The target was the iron-sulfur cluster assembly protein CyaY from Bordetella bronchiseptica.

Target sequence: MTETEFLALVDQVLDSIESQADDWAAGLDVDIEATRSGNVLTLVFEDGTQVVVNAQAAMQELWVAARSGGFHYRYDGQHWNDTRGGPRLPDALSQICSEAAGVPVSVRL

Starting minibinder sequence: SLILAIKSIVREEAKLNKKYANKIIKFYSENLEKATSPEEAFEFKDKLLEKVQKIKDKAEFKAFLKVLKKIKKELKAYEKSQ

This is the structural model for those sequences.
């Protein structure tokens, strides 16, 4: 995948996650502030907890920084797979964001 | 009072969002300006939620979402104080 193709995919993915977080804030009793700057999406939860999703173009990875640690994901043409064999990106973010929000939320990609 | 705090929030957010100020103030005038009771503050939150969920323009959605978030925070604080 070219860098241009990767960054276009990242733009779509981060925009989707941002829109979903905004929908949670609109429709649920969840205090989440989603802000995006370029290839970095930051989610700030009520207690000040942050979840940061950023692109690492040189690695062609999406990186997630959460309270529980740092996670790296690679796209295989269908899925964003954890480089260490953990849950795929949507399931991982769903768990991370549900824990930070204190209520169940889902990320779909 | 709760209703005065809610009114102040909406007017202040309109000042901060010049692009959507007229739409925010219009919504305020139609749904909040004559309100006097805590019950009407909660009714306003429900009306605002319904409006936000129907907005298709992303920038307009985020402008009204910011208002909604601040109203929800104020109402949550009020409920804890009861």

Every binding outcome here was computed from a predicted structure, and nothing was measured.

## Candidate 1: K58R

K58R, in helix 4 of the starting binder, was predicted to improve binding greatly. Lys58 had formed salt bridges with target Asp15 and Glu18, whereas Arg58 engaged residues further along that target helix, hydrogen bonding to Ser19 and pairing with Asp23. Its broad guanidinium group probably suited this pair of acceptors.

In binder helix 3, Lys45 and Leu49 gained contacts with target Asp29, and Gln53 bonded to the backbone of target Ala26, while binder Leu68 and Lys72 lost contacts nearby. This candidate became the reference, the design on which further substitutions were made and judged.

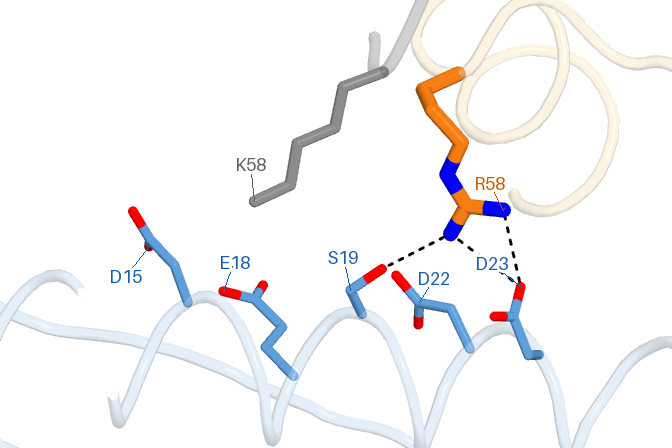
K58R with target Asp15, Glu18, Ser19, Asp22 and Asp23, showing the old side chain in gray, the new one in orange and target residues in blue. Here and below, any dashes link polar atoms that lie close in one sampled model; the text goes by what most predictions agree on, which may be fewer bonds.

## Candidate 2: R58L

R58L ranked far worse than the reference. Leucine could offer neither arginine's hydrogen bond to target Ser19 nor its salt bridge to Asp23, and the binder could no longer be placed reliably on the target.

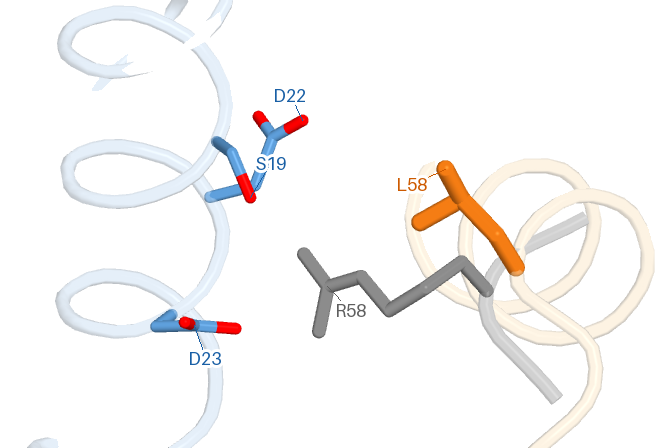
R58L laid onto the reference pose, with target Ser19, Asp22 and Asp23.

## Candidate 3: F61L

The predicted effect of F61L, in helix 4, was strongly negative. Phe61 had rested against target Asp22 and Ala26, while the smaller leucine only grazed these residues and Asp23. Despite some new contacts elsewhere, binder Arg58 lost its hydrogen bond to target Ser19, and helix 3 let go of target Asp29. The flat ring may have helped seat both binder helices.

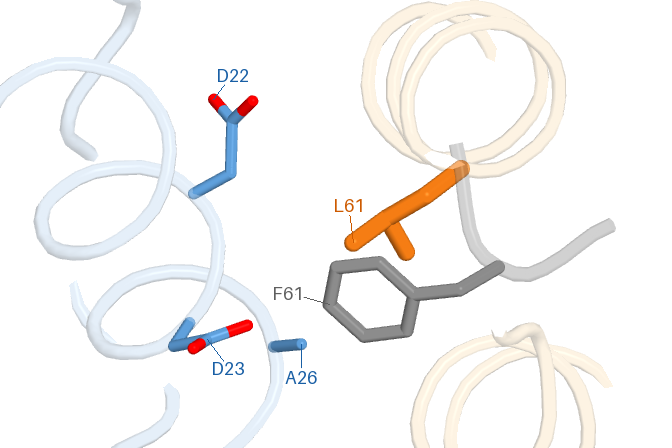
F61L beside target Asp22, Asp23 and Ala26.

## Candidate 4: Q53K

With Q53K in helix 3, the design was predicted to bind much worse. The glutamine's hydrogen bond to the backbone of target Ala26 gave way to a faint touch on Ala26 and Gly27, and binder Lys45 and Leu49 lost target Asp29. Even on this acidic target, added positive charge apparently could not replace a well-placed amide.

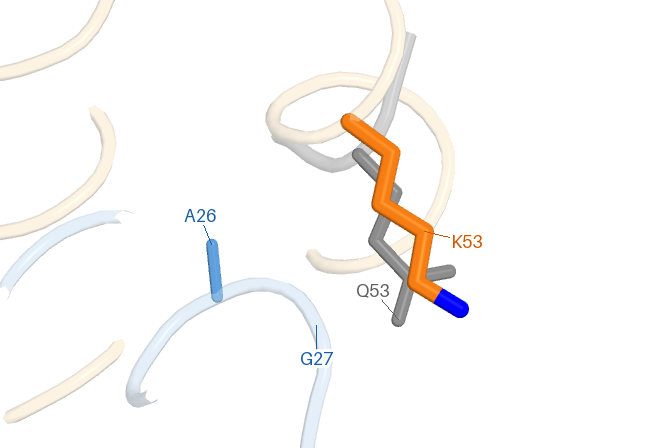
Q53K near target Ala26 and Gly27.

## Candidate 5: R58M

R58M was predicted to be highly deleterious, and no dependable binding arrangement emerged. Methionine is long and flexible but lacks the charge and hydrogen bond donors that arginine presented to target Ser19 and Asp23, which suggested that reach alone was insufficient.

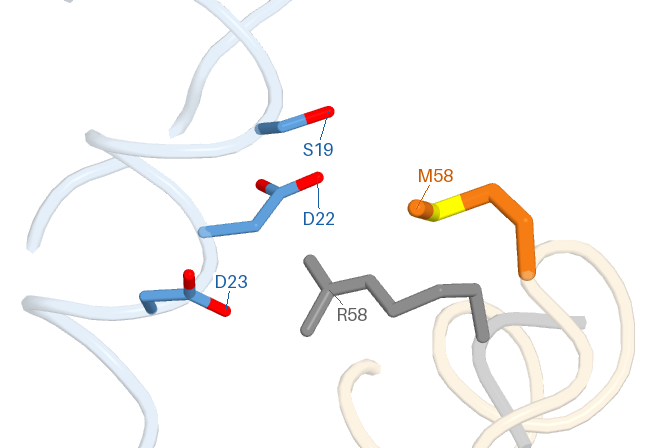
R58M with target Ser19, Asp22 and Asp23.

## Candidate 6: R58G

R58G was predicted to impair binding severely. Removing the side chain eliminated the group that had engaged target Ser19 and Asp23, and the binder's placement became uncertain. Glycine's flexibility may also have weakened helix 4.

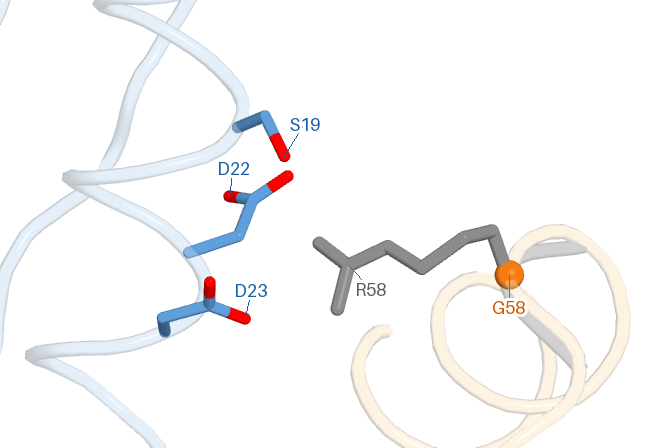
R58G superposed on the reference pose, near target Ser19, Asp22 and Asp23.

## Candidate 7: R58S

The R58S candidate ranked far below the reference and yielded no trustworthy model of the complex. Serine can form hydrogen bonds, but it is uncharged and was probably too short to reach target Ser19 and Asp23 as arginine had.

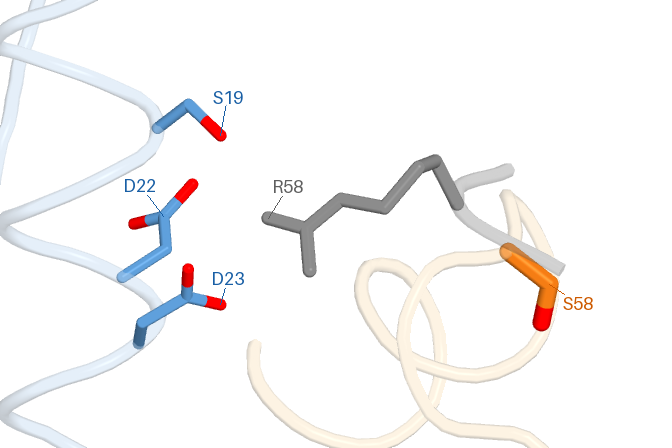
R58S overlaid on the reference pose, beside target Ser19, Asp22 and Asp23.

## Candidate 8: K45Y

K45Y, in helix 3, had a large negative predicted effect. Lys45 had formed a salt bridge with Asp29 in a target loop, whereas tyrosine found no lasting partner. Binder Leu49 also lost its packing against that aspartate, and binder Lys69 its salt bridge to target Asp22, so the cost may have extended beyond the substituted residue.

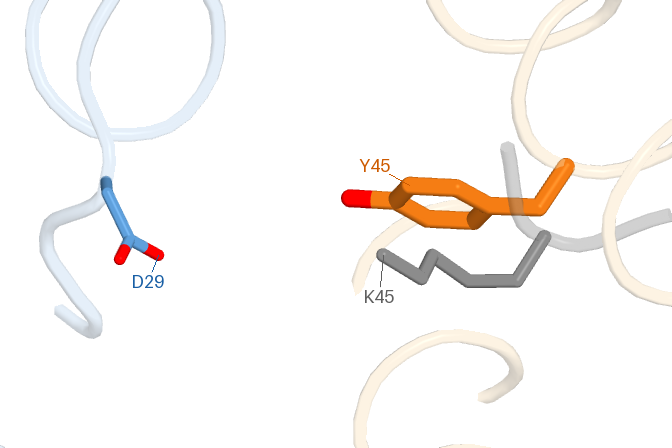
K45Y with target Asp29.

## Candidate 9: F61R

F61R was predicted to make binding much worse. Arg61 hydrogen bonded to target Ser19 but gave up the ring's packing against Asp22 and Ala26. The binder shifted, with its Lys72 gaining backbone bonds to target Ala25 and Leu28 while helix 3 lost contacts with target Ala26 and Asp29. The new polar contacts seemed a poor exchange for the original fit.

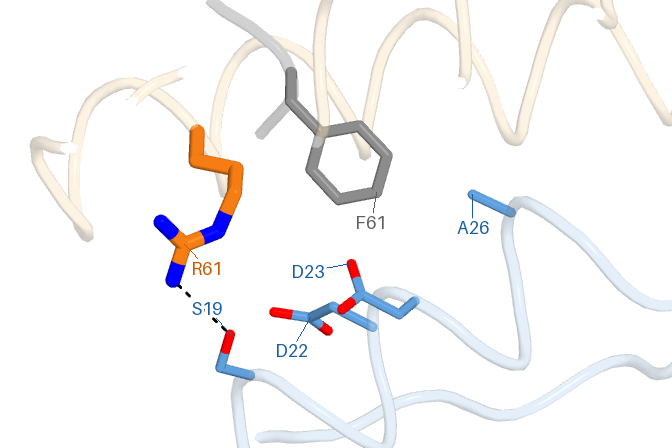
F61R among target Ser19, Asp22, Asp23 and Ala26.

## Candidate 10: Q53T

For Q53T, the predicted effect was sharply negative. The docking was too uncertain to assign new contacts. Threonine probably could not span the distance to the backbone of target Ala26 as glutamine had, and its branched side chain is also less favorable in a helix.

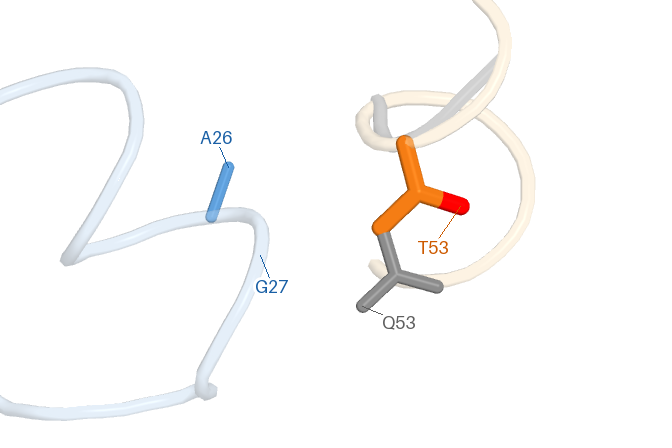
Q53T laid onto the reference pose, with target Ala26 and Gly27.

## Candidate 11: F61Y

F61Y ranked much worse than the reference. Tyrosine still lay against target Asp22 and added hydrogen bonds to its backbone and to Asp23, but no longer covered Ala26. Binder Lys45, Leu49 and Gln53 all lost contacts, although Lys72 gained backbone bonds. Accommodating the hydroxyl may have drawn helix 3 away from the target.

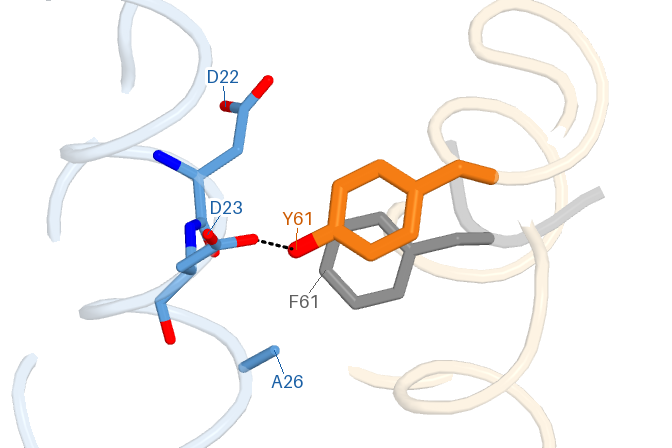
F61Y next to target Asp22, Asp23 and Ala26.

## Candidate 12: E74A

E74A, in helix 4, was predicted to be roughly neutral and was not carried forward. Neither glutamate nor alanine made a persistent contact with the target, consistent with a position outside the interface.

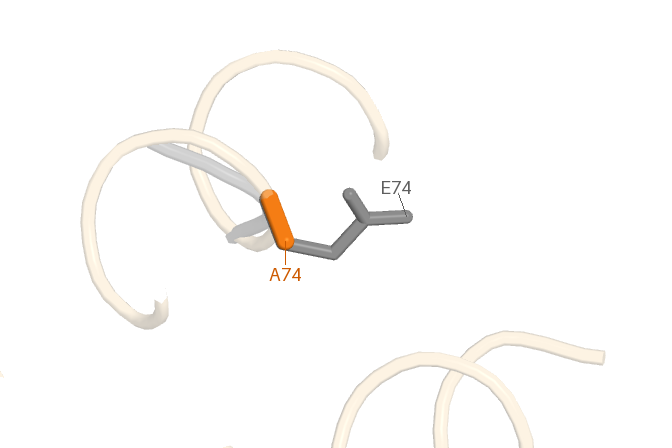
E74A, with no target residue close enough to be drawn.

## Candidate 13: L49R

L49R, in helix 3, was predicted to impair binding. Leucine had packed against target Asp29, whereas arginine merely brushed Ala26. Some contacts formed elsewhere, but binder Lys45 and Lys72 lost their salt bridges to target Asp29, and Lys72 also lost target Asp31. The longer, charged side chain may have disturbed the fit against this acidic loop.

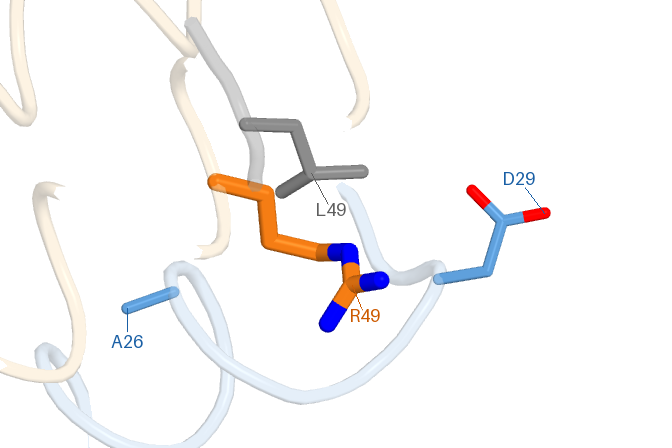
L49R near target Ala26 and Asp29.

## Candidate 14: K69I

K69I, in helix 4, was predicted to be beneficial. Lys69 had formed salt bridges with target Asp22 and Glu33 and a hydrogen bond to the backbone of Ile32. Isoleucine instead packed against Glu33, in a target strand.

Binder Arg58 gained a backbone bond to target Ser19, and binder Lys62 gained packing against target Asp22 and a backbone bond to Ala34, although binder Lys45 lost its salt bridge. A nonpolar residue here may have let helix 4 settle more snugly. This candidate, carrying K58R/K69I, became the reference.

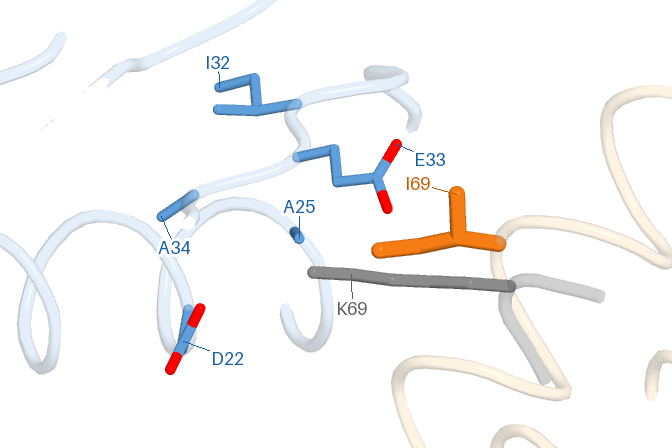
K69I with target Asp22, Ala25, Ile32, Glu33 and Ala34.

## Candidate 15: I69Y

I69Y ranked about level with the new reference, so Ile69 was retained. Tyrosine extended the packing from target Glu33 to Ile32, while binder Lys73 lost its salt bridge to target Glu33. The gain and loss may have offset each other.

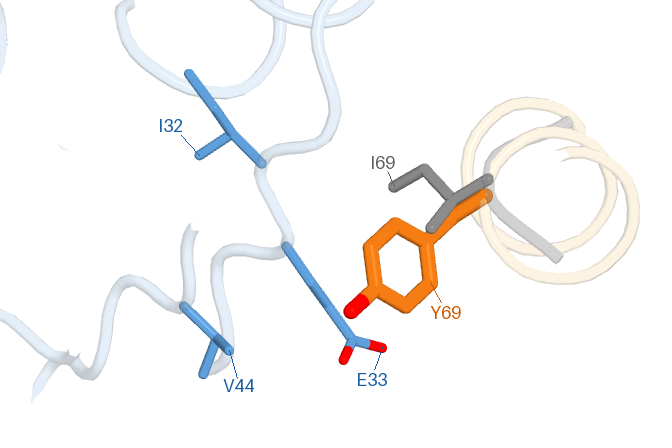
I69Y beside target Ile32, Glu33 and Val44.

## Candidate 16: R58D

The R58D candidate was predicted to bind far worse, and no convincing orientation on the target was found. Where arginine had bonded to target Ser19 and Asp23, aspartate offered a short, negative side chain that target Asp22 and Asp23 would be expected to repel.

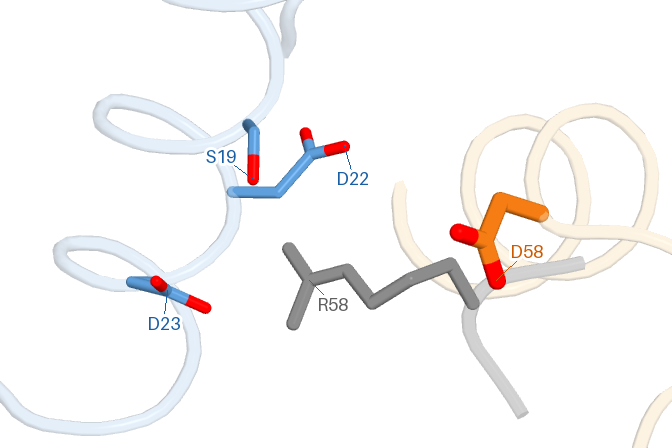
R58D superposed on the reference pose, with target Ser19, Asp22 and Asp23.

## What the predictions favored

The best design overall carried K58R/K69I and was predicted to bind far better than the start, with a confidently modelled interface.

Final sequence: SLILAIKSIVREEAKLNKKYANKIIKFYSENLEKATSPEEAFEFKDKLLEKVQKIKDRAEFKAFLKVLIKIKKELKAYEKSQ

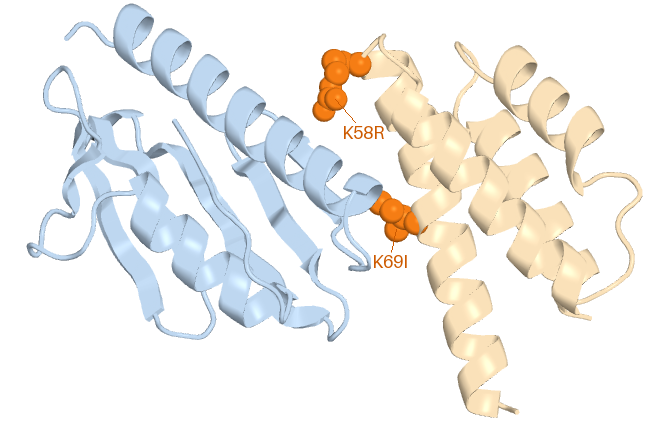
The whole final complex, with the target in pale blue, the binder in pale orange and the side chains from K58R/K69I as orange spheres.

The predictions favored a positively charged binder helix 4, with a few nonpolar packing residues, against the target's acidic helix, loop and strand from Glu18 to Ala34. Binder position 58 did best with arginine facing target Ser19 and Asp23. Position 61 preferred phenylalanine over target Asp22 and Ala26, and position 69 did better with isoleucine or tyrosine against target Glu33 than with lysine. In helix 3, the preferred residues were glutamine at 53 for its backbone hydrogen bond, leucine at 49 for packing, and lysine over tyrosine at 45, although the best design lacked the Lys45 salt bridge.

Binder Leu65 packed against the target helix, and binder Lys62, Lys72, Lys73 and Lys76 paired with target carboxylates, but these positions were not varied.

The predictions argued against uncharged or acidic residues at 58, a smaller or more polar side chain at 61, and threonine at 53. They also disfavored adding positive charge at 49, 53 or 61, where fit appeared to matter more than attraction to an acidic surface.